Researcher: The surface in question mixes helices and loops on an HxlR family transcriptional regulator from Actinomycetes, and a nanobody covers it.

The target sequence is: MSNFDVFLSDCPARTTLGLIGNTWVAVVLVALGEQPRRYTALQARIGGISKKMLTQTLRDLERHGLVARPADHRYHLTELGRSLLDPIGALVRWAEEHTDELLDAQSVAR

The starting binder is: QVQLQESGGGLVQAGGSLRLSCAASGSDFSDASMGWYRQAPGKQREFVAISFKGDLDYAGSVKGRFTISRDNAKNTVYLQMNSLEPEDTAVYYCNVFDKFRNYWGQGTQVTVSA

Predicted complex (target, then binder):
Amino acid sequence: MSNFDVFLSDCPARTTLGLIGNTWVAVVLVALGEQPRRYTALQARIGGISKKMLTQTLRDLERHGLVARPADHRYHLTELGRSLLDPIGALVRWAEEHTDELLDAQSVAR
Amino acid sequence: QVQLQESGGGLVQAGGSLRLSCAASGSDFSDASMGWYRQAPGKQREFVAISFKGDLDYAGSVKGRFTISRDNAKNTVYLQMNSLEPEDTAVYYCNVFDKFRNYWGQGTQVTVSA
């Protein structure tokens, strides 16, 4: 097993962390975790995403091998993309569980 | 605690049929995404079929031959596989995605002989 060190400036794992730290990446992956979706269905599922941002996000996910679109025009998760749902799901759940606490902290920090 | 129990795999001649079952326990999965993936030797695990809130979807290679169904009262998803071909040989995995949690079964072997 290769030793990747996230504390090194050239660590390849930092690219993955940067990718999954993007909100639109996370919500697109979760939406495709529910089922394959055509572009318009995906936009409708994700409140507030623009066509420009959805298109960019899908291109990034395809480039990284996380999402594919077969001939039937439905985007779906690859095996690698689906494996990413576990860490993303944990982050989403943590965020939802602690939203009130985080908002309170922001109100006090002035 | 969530458990997924797959059954129904085995050895079958080309042209034959098998029916896979995946019984889920530990939660009510009526609103969950439930489906099937498969992994052939030397290949990546690939999508086969999925059921989500009445919507069904299939990989192109199995469309028309495989049928996914579910029984929410039994918390169970099925895969009816007809007209099996040697290239359908793989370990078949049950997948459930619910409330941002991703669950996998342990897999059941399907082998299709020429």
């Amino acid at each position: 097993m290769s030793n990747f060190d996230v504390f090194l400036s050239d660590c390849p794992a930092r690219t993955t962390l940067g990718l999954i730290g993007n909100t639109w990446v996370a919500v697109v992956l979760v939406a495709l975790g529910e089922q394959p979706r055509r572009y318009t269905a995906l936009q409708a599922r994700i409140g507030g995403i623009s066509k420009k941002m959805l298109t960019q996000t899908l291109r990034d996910l395809e480039r990284h091998g996380l999402v594919a679109r077969p001939a039937d025009h439905r985007y779906h998760l690859t095996e690698l993309g689906r494996s990413l749902l576990d860490p993303i799901g944990a982050l989403v759940r943590w965020a939802e569980e602690h939203t009130d606490e985080l908002l309170d902290a922001q109100s006090v920090a002035r | 605690q969530v458990q997924l129990q797959e059954s129904g795999g085995g050895l079958v001649q080309a042209g034959g049929s098998l029916r896979l079952s995946c019984a889920a326990s530990g939660s009510d999965f009526s609103d969950a995404s439930m489906g099937w993936y498969r992994q052939a030797p030397g290949k990546q695990r690939e999508f086969v079929a999925i059921s989500f809130k009445g919507d069904l979807d299939y990989a192109g290679s199995v469309k028309g031959r495989f049928t996914i169904s579910r029984d929410n009262a039994k918390n169970t998803v099925y895969l009816q596989m007809n007209s099996l071909e040697p290239e359908d040989t793989a370990v078949y995995y049950c997948n459930v995605f619910d409330k941002f949690r991703n669950y996998w079964g342990q897999g059941t072997q399907v082998t299709v002989s020429a």

How do they meet?

Modeller: All structures and outcomes here are computed predictions, not measured results. The binder's CDR3 lays F97 and F100 across a hydrophobic patch that includes target V30, L85 and V92. Binder S33 and F52 meet target E34, while binder Y37, N95 and N102 hydrogen-bond to target R82. Numbering is sequential along each chain, not by an antibody scheme.

Researcher: What does S33H+N95G+F97L do to the binder?

Modeller: The calculation strongly disfavors it. The substitutions replace partners of target E34, R82 and the hydrophobic patch all at once. No reliable binding arrangement emerges, so the new contacts are unknown.

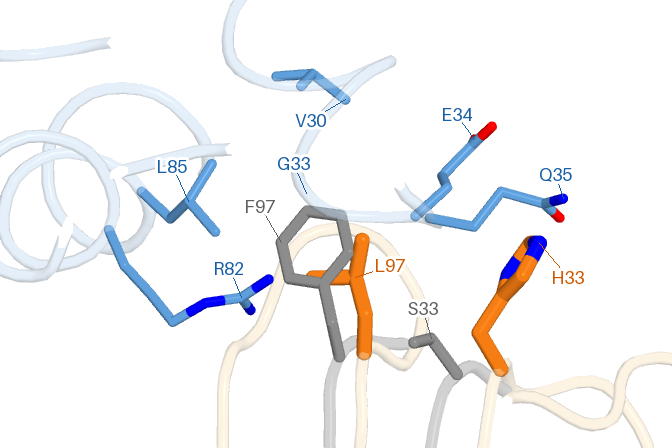
F97L and S33H near target E34 and L85, with old side chains gray, new ones orange and target residues blue. Each close-up shows one of several predicted models, with close polar atoms joined by dashes; the text goes by what most predictions agree on, which may be fewer bonds.

Researcher: And K99E+F100Y, in CDR3?

Modeller: That is favored, and becomes the best design so far. Y100 keeps the ring's contacts with target V30, G89 and V92, and adds hydrogen bonds to target E96 and, through the backbone, R93. Binder position 99 only grazes R93 either way. The added hydroxyl plausibly helps, though neither substitution is isolated.

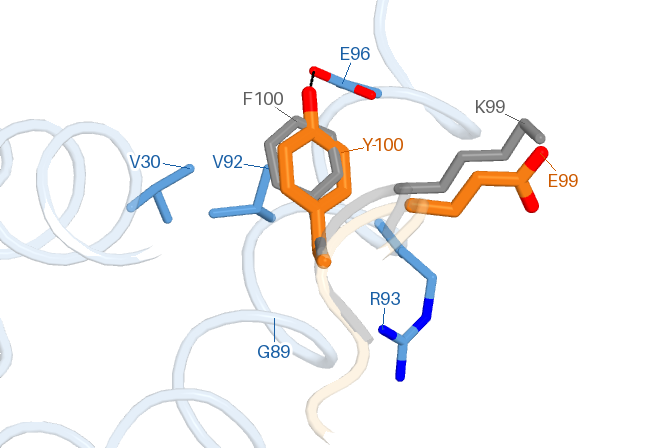
F100Y and K99E beside target V92, R93 and E96.

Researcher: Building on that, A59E+Y100H?

Modeller: It is disfavored. Histidine still covers target V30, G89 and V92 but loses the hydrogen bond to E96, perhaps because it is shorter. Binder position 59 has no consistent target contact before or after.

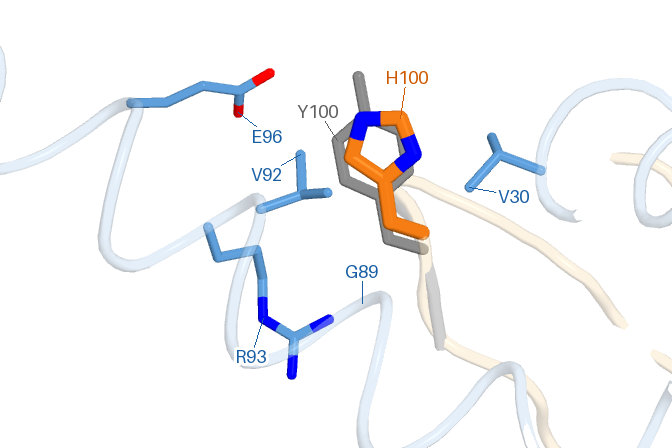
Y100H among target V30, V92 and E96.

Researcher: What about S33R+I50R+F52L?

Modeller: Heavily disfavored, with no dependable placement. The original CDR1 and CDR2 residues rest against target E34 and Q35. Two long arginines and a lost ring may disturb that fit.

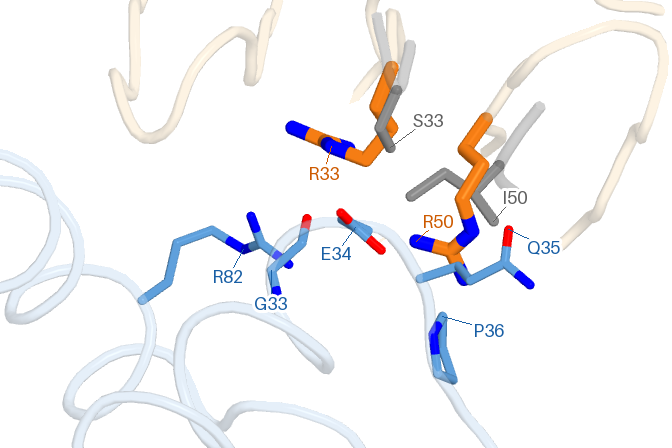
S33R and I50R near target E34, Q35 and P36.

Researcher: And I50R+D57T, in CDR2?

Modeller: The calculation favors this pair, so both carry forward. R50 still touches target Q35, despite approaching the positive R82. T57 trades a salt bridge with target R74 for contact with P36. Elsewhere, binder F47 meets target H76 and binder D55 hydrogen-bonds to target Q35, suggesting a resettled fit along these loops.

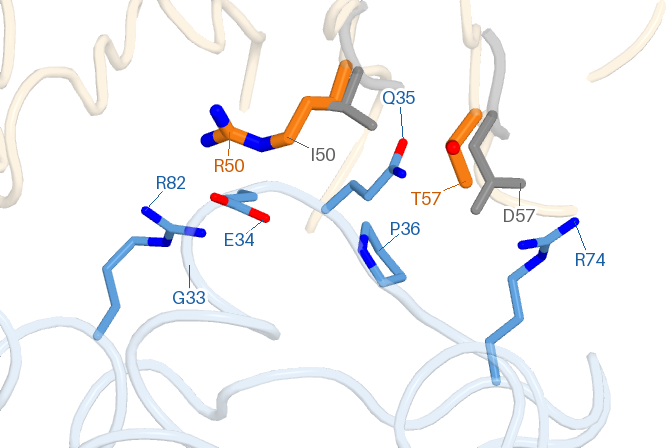
I50R and D57T with target Q35, P36, R74 and R82.

Researcher: How does R50I+F97Y+N102D compare?

Modeller: It is favored and becomes the best design so far. D102 turns a hydrogen bond with target R82 into a salt bridge, and adds contact with L85 and a backbone hydrogen bond to D86. Restoring I50 removes a positive charge near R82. Y97 keeps target G33, E34 and L85 but leaves V30, and binder Y37 loses its packing against R82. Better charge matching is a plausible reason, but the substitutions arrive together.

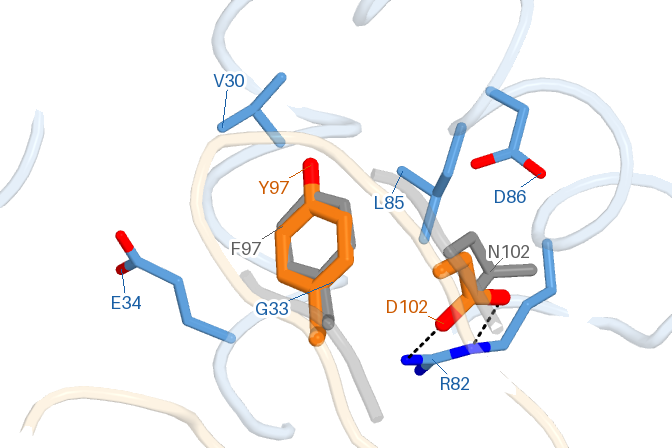
F97Y and N102D beside target R82, L85 and D86.

Researcher: From there, F52H+Y100V?

Modeller: Strongly disfavored, and the model cannot place the binder with confidence. Valine probably cannot span target V30 to E96 as tyrosine does, while histidine offers a smaller, more polar ring to target E34 and Q35.

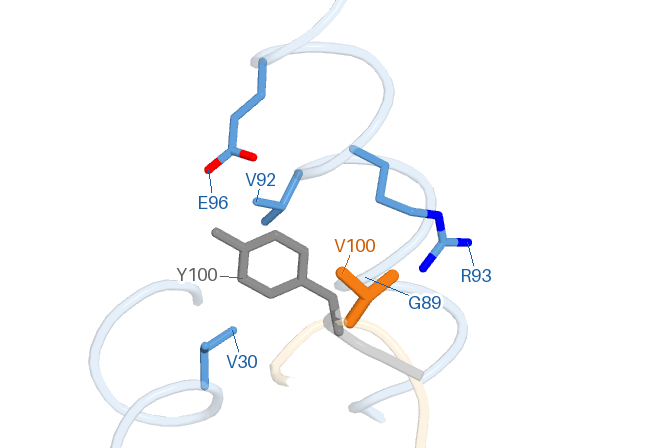
Y100V laid onto the earlier design's pose, near target V30 and E96.

Researcher: What happens with F52Y+Y97F+Y100D?

Modeller: The calculation disfavors it by a wide margin. Y52 gains a hydrogen bond to target E34, and F97 regains target V30. However, D100 loses target V30 and V92 and brings negative charge near E96, which likely outweighs those gains.

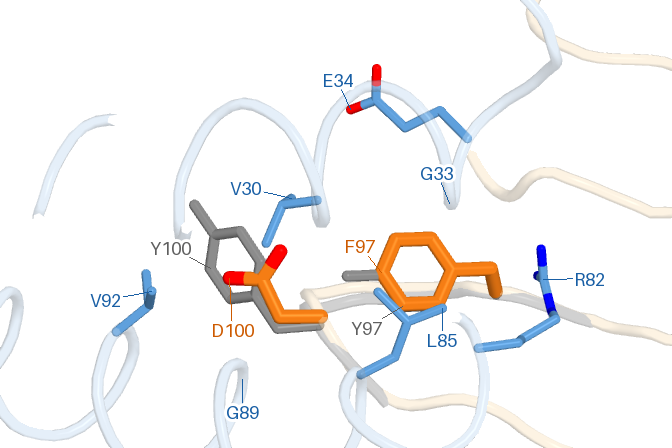
Y100D and Y97F with target V30, L85 and V92.

Researcher: And S33R+R101S?

Modeller: This variant is heavily disfavored and has no trustworthy pose. It replaces the small serine bonded to the backbone of target E34, and the arginine lying against target R93. Either loss could matter.

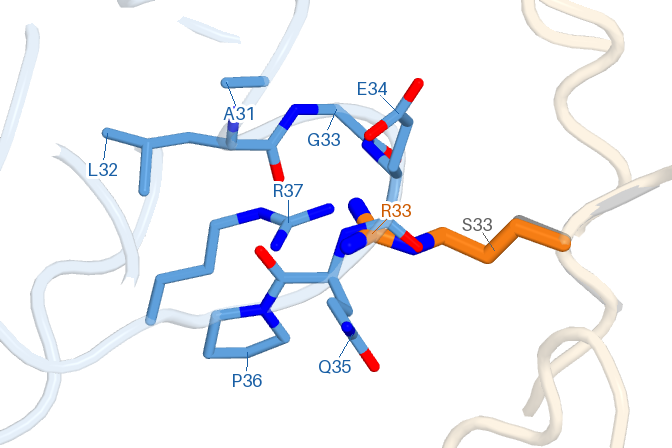
S33R superimposed on the earlier design's pose, beside target G33, E34 and Q35.

Researcher: What of D55Q+Y97F+R101E?

Modeller: Strongly disfavored. In the best design so far, D55 only brushes target Q35, Y97 covers target L85, and R101 adjoins target R93. Glutamate might seem a better neighbor for that arginine, but there is no reliable complex to explain the result.

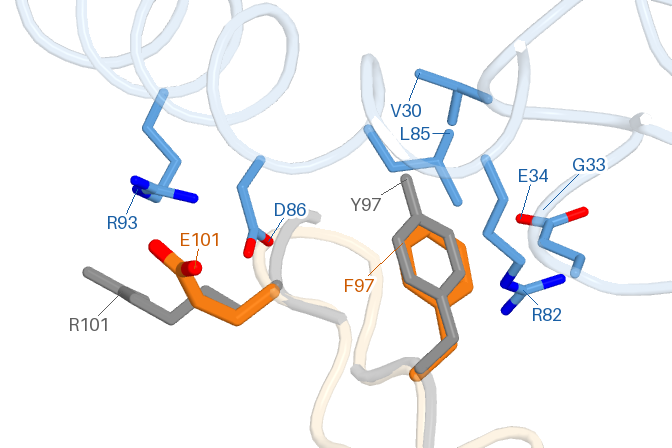
Y97F and R101E on the earlier design's pose, near target L85 and R93.

Researcher: How does Y97M+D102R fare?

Modeller: The calculation sharply disfavors it and leaves its placement uncertain. Methionine removes the ring over target G33 and L85. Arginine replaces the acidic partner of target R82, presumably turning attraction into repulsion.

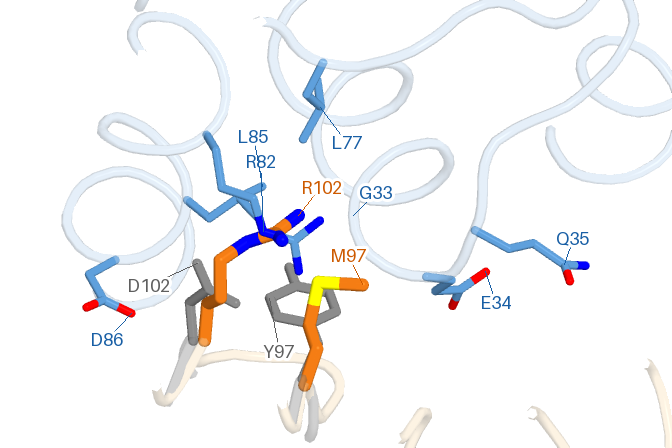
Y97M and D102R overlaid on the earlier design's pose, with target R82, L85 and D86.

Researcher: And T57Q+Y100D?

Modeller: Heavily disfavored, with no settled binding arrangement. Glutamine lengthens a side chain that now rests on target R74. Aspartate again removes the tyrosine ring and probably suits neither the hydrophobic patch nor target E96.

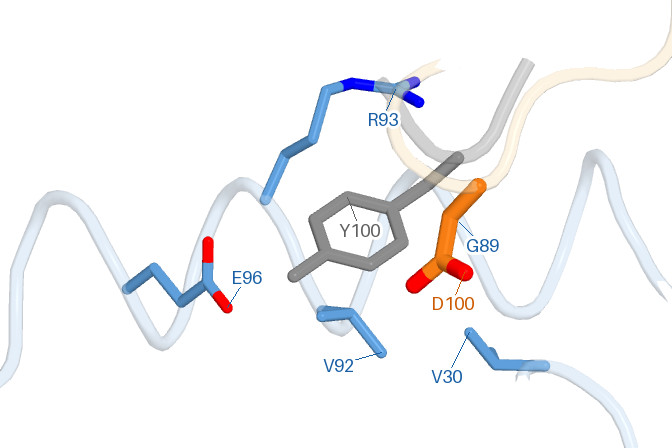
Y100D placed on the earlier design's pose, near target V92 and E96.

Researcher: What does I50L+D55Y give?

Modeller: It is strongly disfavored. L50 keeps target Q35 and adds P36, while Y55 skims Q35 much as aspartate does. These contacts do not explain so large a drop.

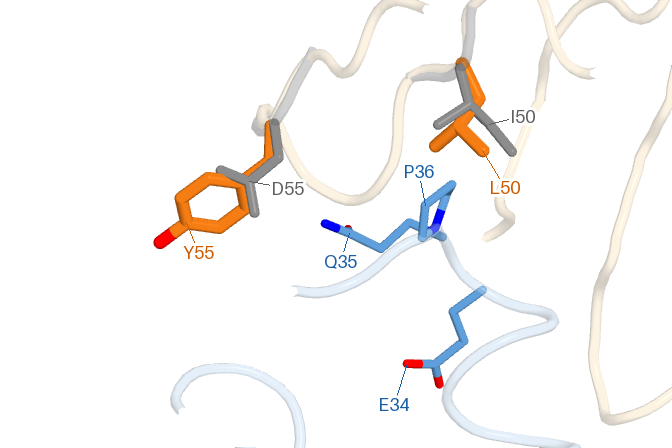
I50L and D55Y beside target E34, Q35 and P36.

Researcher: And F52W+R101S?

Modeller: The calculation disfavors it heavily, finding no convincing pose. Tryptophan may be too bulky where phenylalanine meets target E34 and Q35, and serine may be too short to lie against target R93.

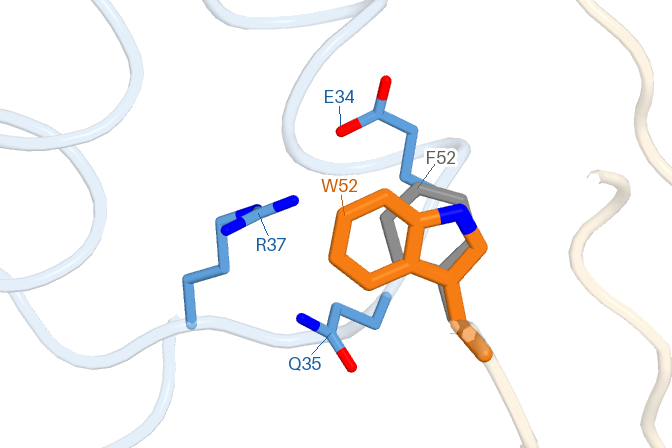
F52W on the earlier design's pose, with target E34, Q35 and R37.

Researcher: How about F52Y+Y97F+Y100I?

Modeller: Sharply disfavored, and its contacts cannot be assigned. Rings remain at the two positions that meet target E34, but isoleucine lacks both the ring and the hydroxyl that reaches target E96. Hydrophobicity alone may be insufficient at binder position 100.

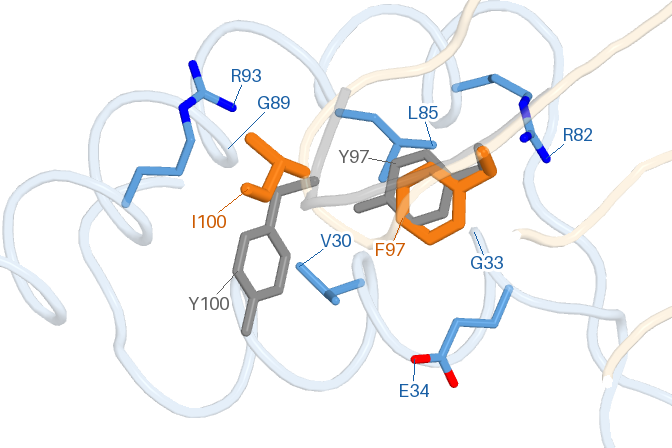
Y100I and Y97F laid onto the earlier design's pose, near target V30, L85 and G89.

Researcher: What comes of N95Y+Y97V+R101E?

Modeller: It is disfavored by a wide margin, without a credible pose. The substitutions put bulk where asparagine bonds to target R82, shrink the cover over target L85, and reverse the charge beside target R93. Their effects cannot be separated.

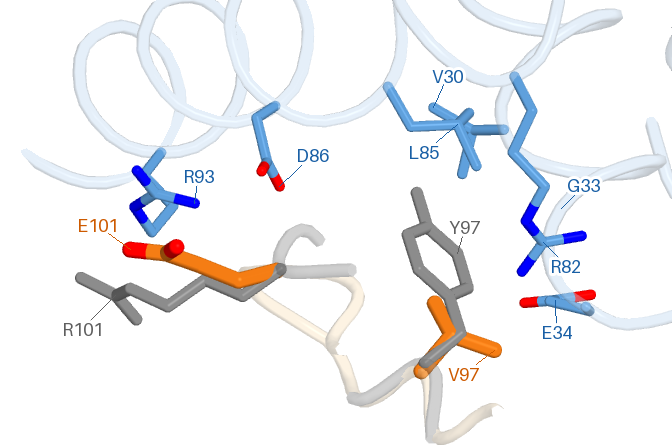
Y97V and R101E superimposed on the earlier design's pose, with target R82, L85 and R93.

Researcher: And F52R+Y100R+D102Q?

Modeller: The calculation disfavors it. R52 and R100 form salt bridges with target E34 and E96, but both approach target R45, and R52 also nears target R37. R100 loses target V30, and Q102 exchanges the salt bridge to target R82 for hydrogen bonds. In the framework, Y37 and Q44 gain packing against target R82 and E79, while F47 leaves target H76. The new charge pairs apparently fail to repay the losses and repulsion.

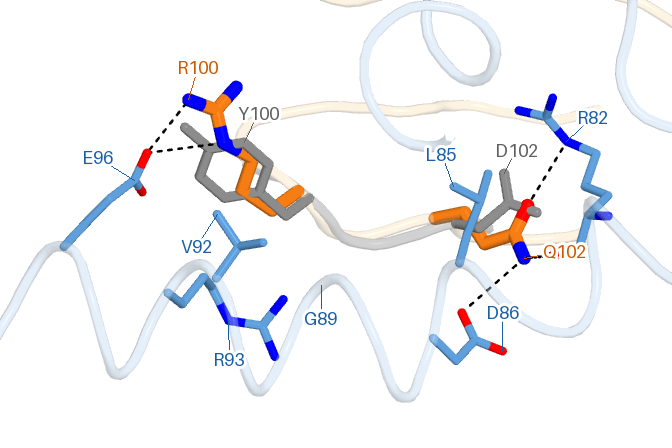
Y100R and D102Q among target R82, D86, R93 and E96.

Researcher: What about R101P+D102W?

Modeller: Strongly disfavored, with no dependable placement. Tryptophan cannot keep the salt bridge to target R82, and proline, replacing the arginine against target R93, may distort CDR3.

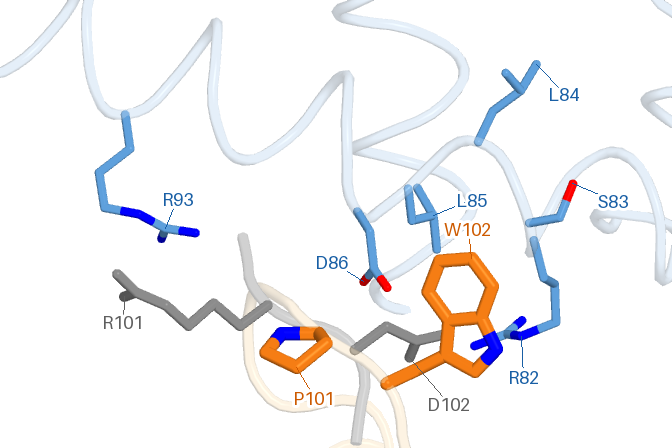
D102W and R101P near target R82, D86 and R93.

Researcher: Which design is best overall?

Modeller: The one carrying D57T+F97Y+K99E+F100Y+N102D, with I50 restored. The calculation strongly favors it over the start and models its interface with confidence.

Its sequence is: QVQLQESGGGLVQAGGSLRLSCAASGSDFSDASMGWYRQAPGKQREFVAISFKGDLTYAGSVKGRFTISRDNAKNTVYLQMNSLEPEDTAVYYCNVYDEYRDYWGQGTQVTVSA

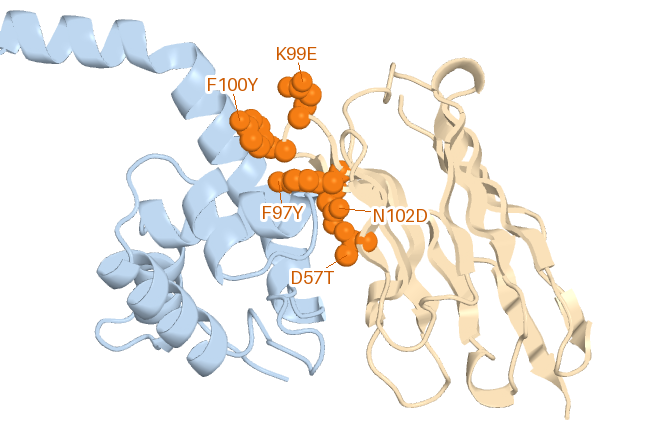
The whole final complex, with the target pale blue, the binder pale orange and side chains that differ from the start as orange spheres.

Researcher: So what does this target want from a binder?

Modeller: The predictions favor an aromatic CDR3 over the hydrophobic patch, with polar groups matched to its rim. At binder position 100 that means tyrosine, covering target V30, G89 and V92 while bonding to E96. Position 97 suits a ring over target L85. Target R82 is best met by aspartate at 102, supported by binder Y37, N95 and W104. Along target E34 and Q35, the favored arrangement is a small S33 with hydrophobic I50 and F52.

The predictions argue against replacing Y100, adding bulk at 33, putting a positive charge at 102, or chasing salt bridges without checking neighboring charges. Even R101, beside a like charge, is worth keeping, since every variant replacing it is disfavored. Because the substitutions come in combinations, these preferences for single positions remain inferences.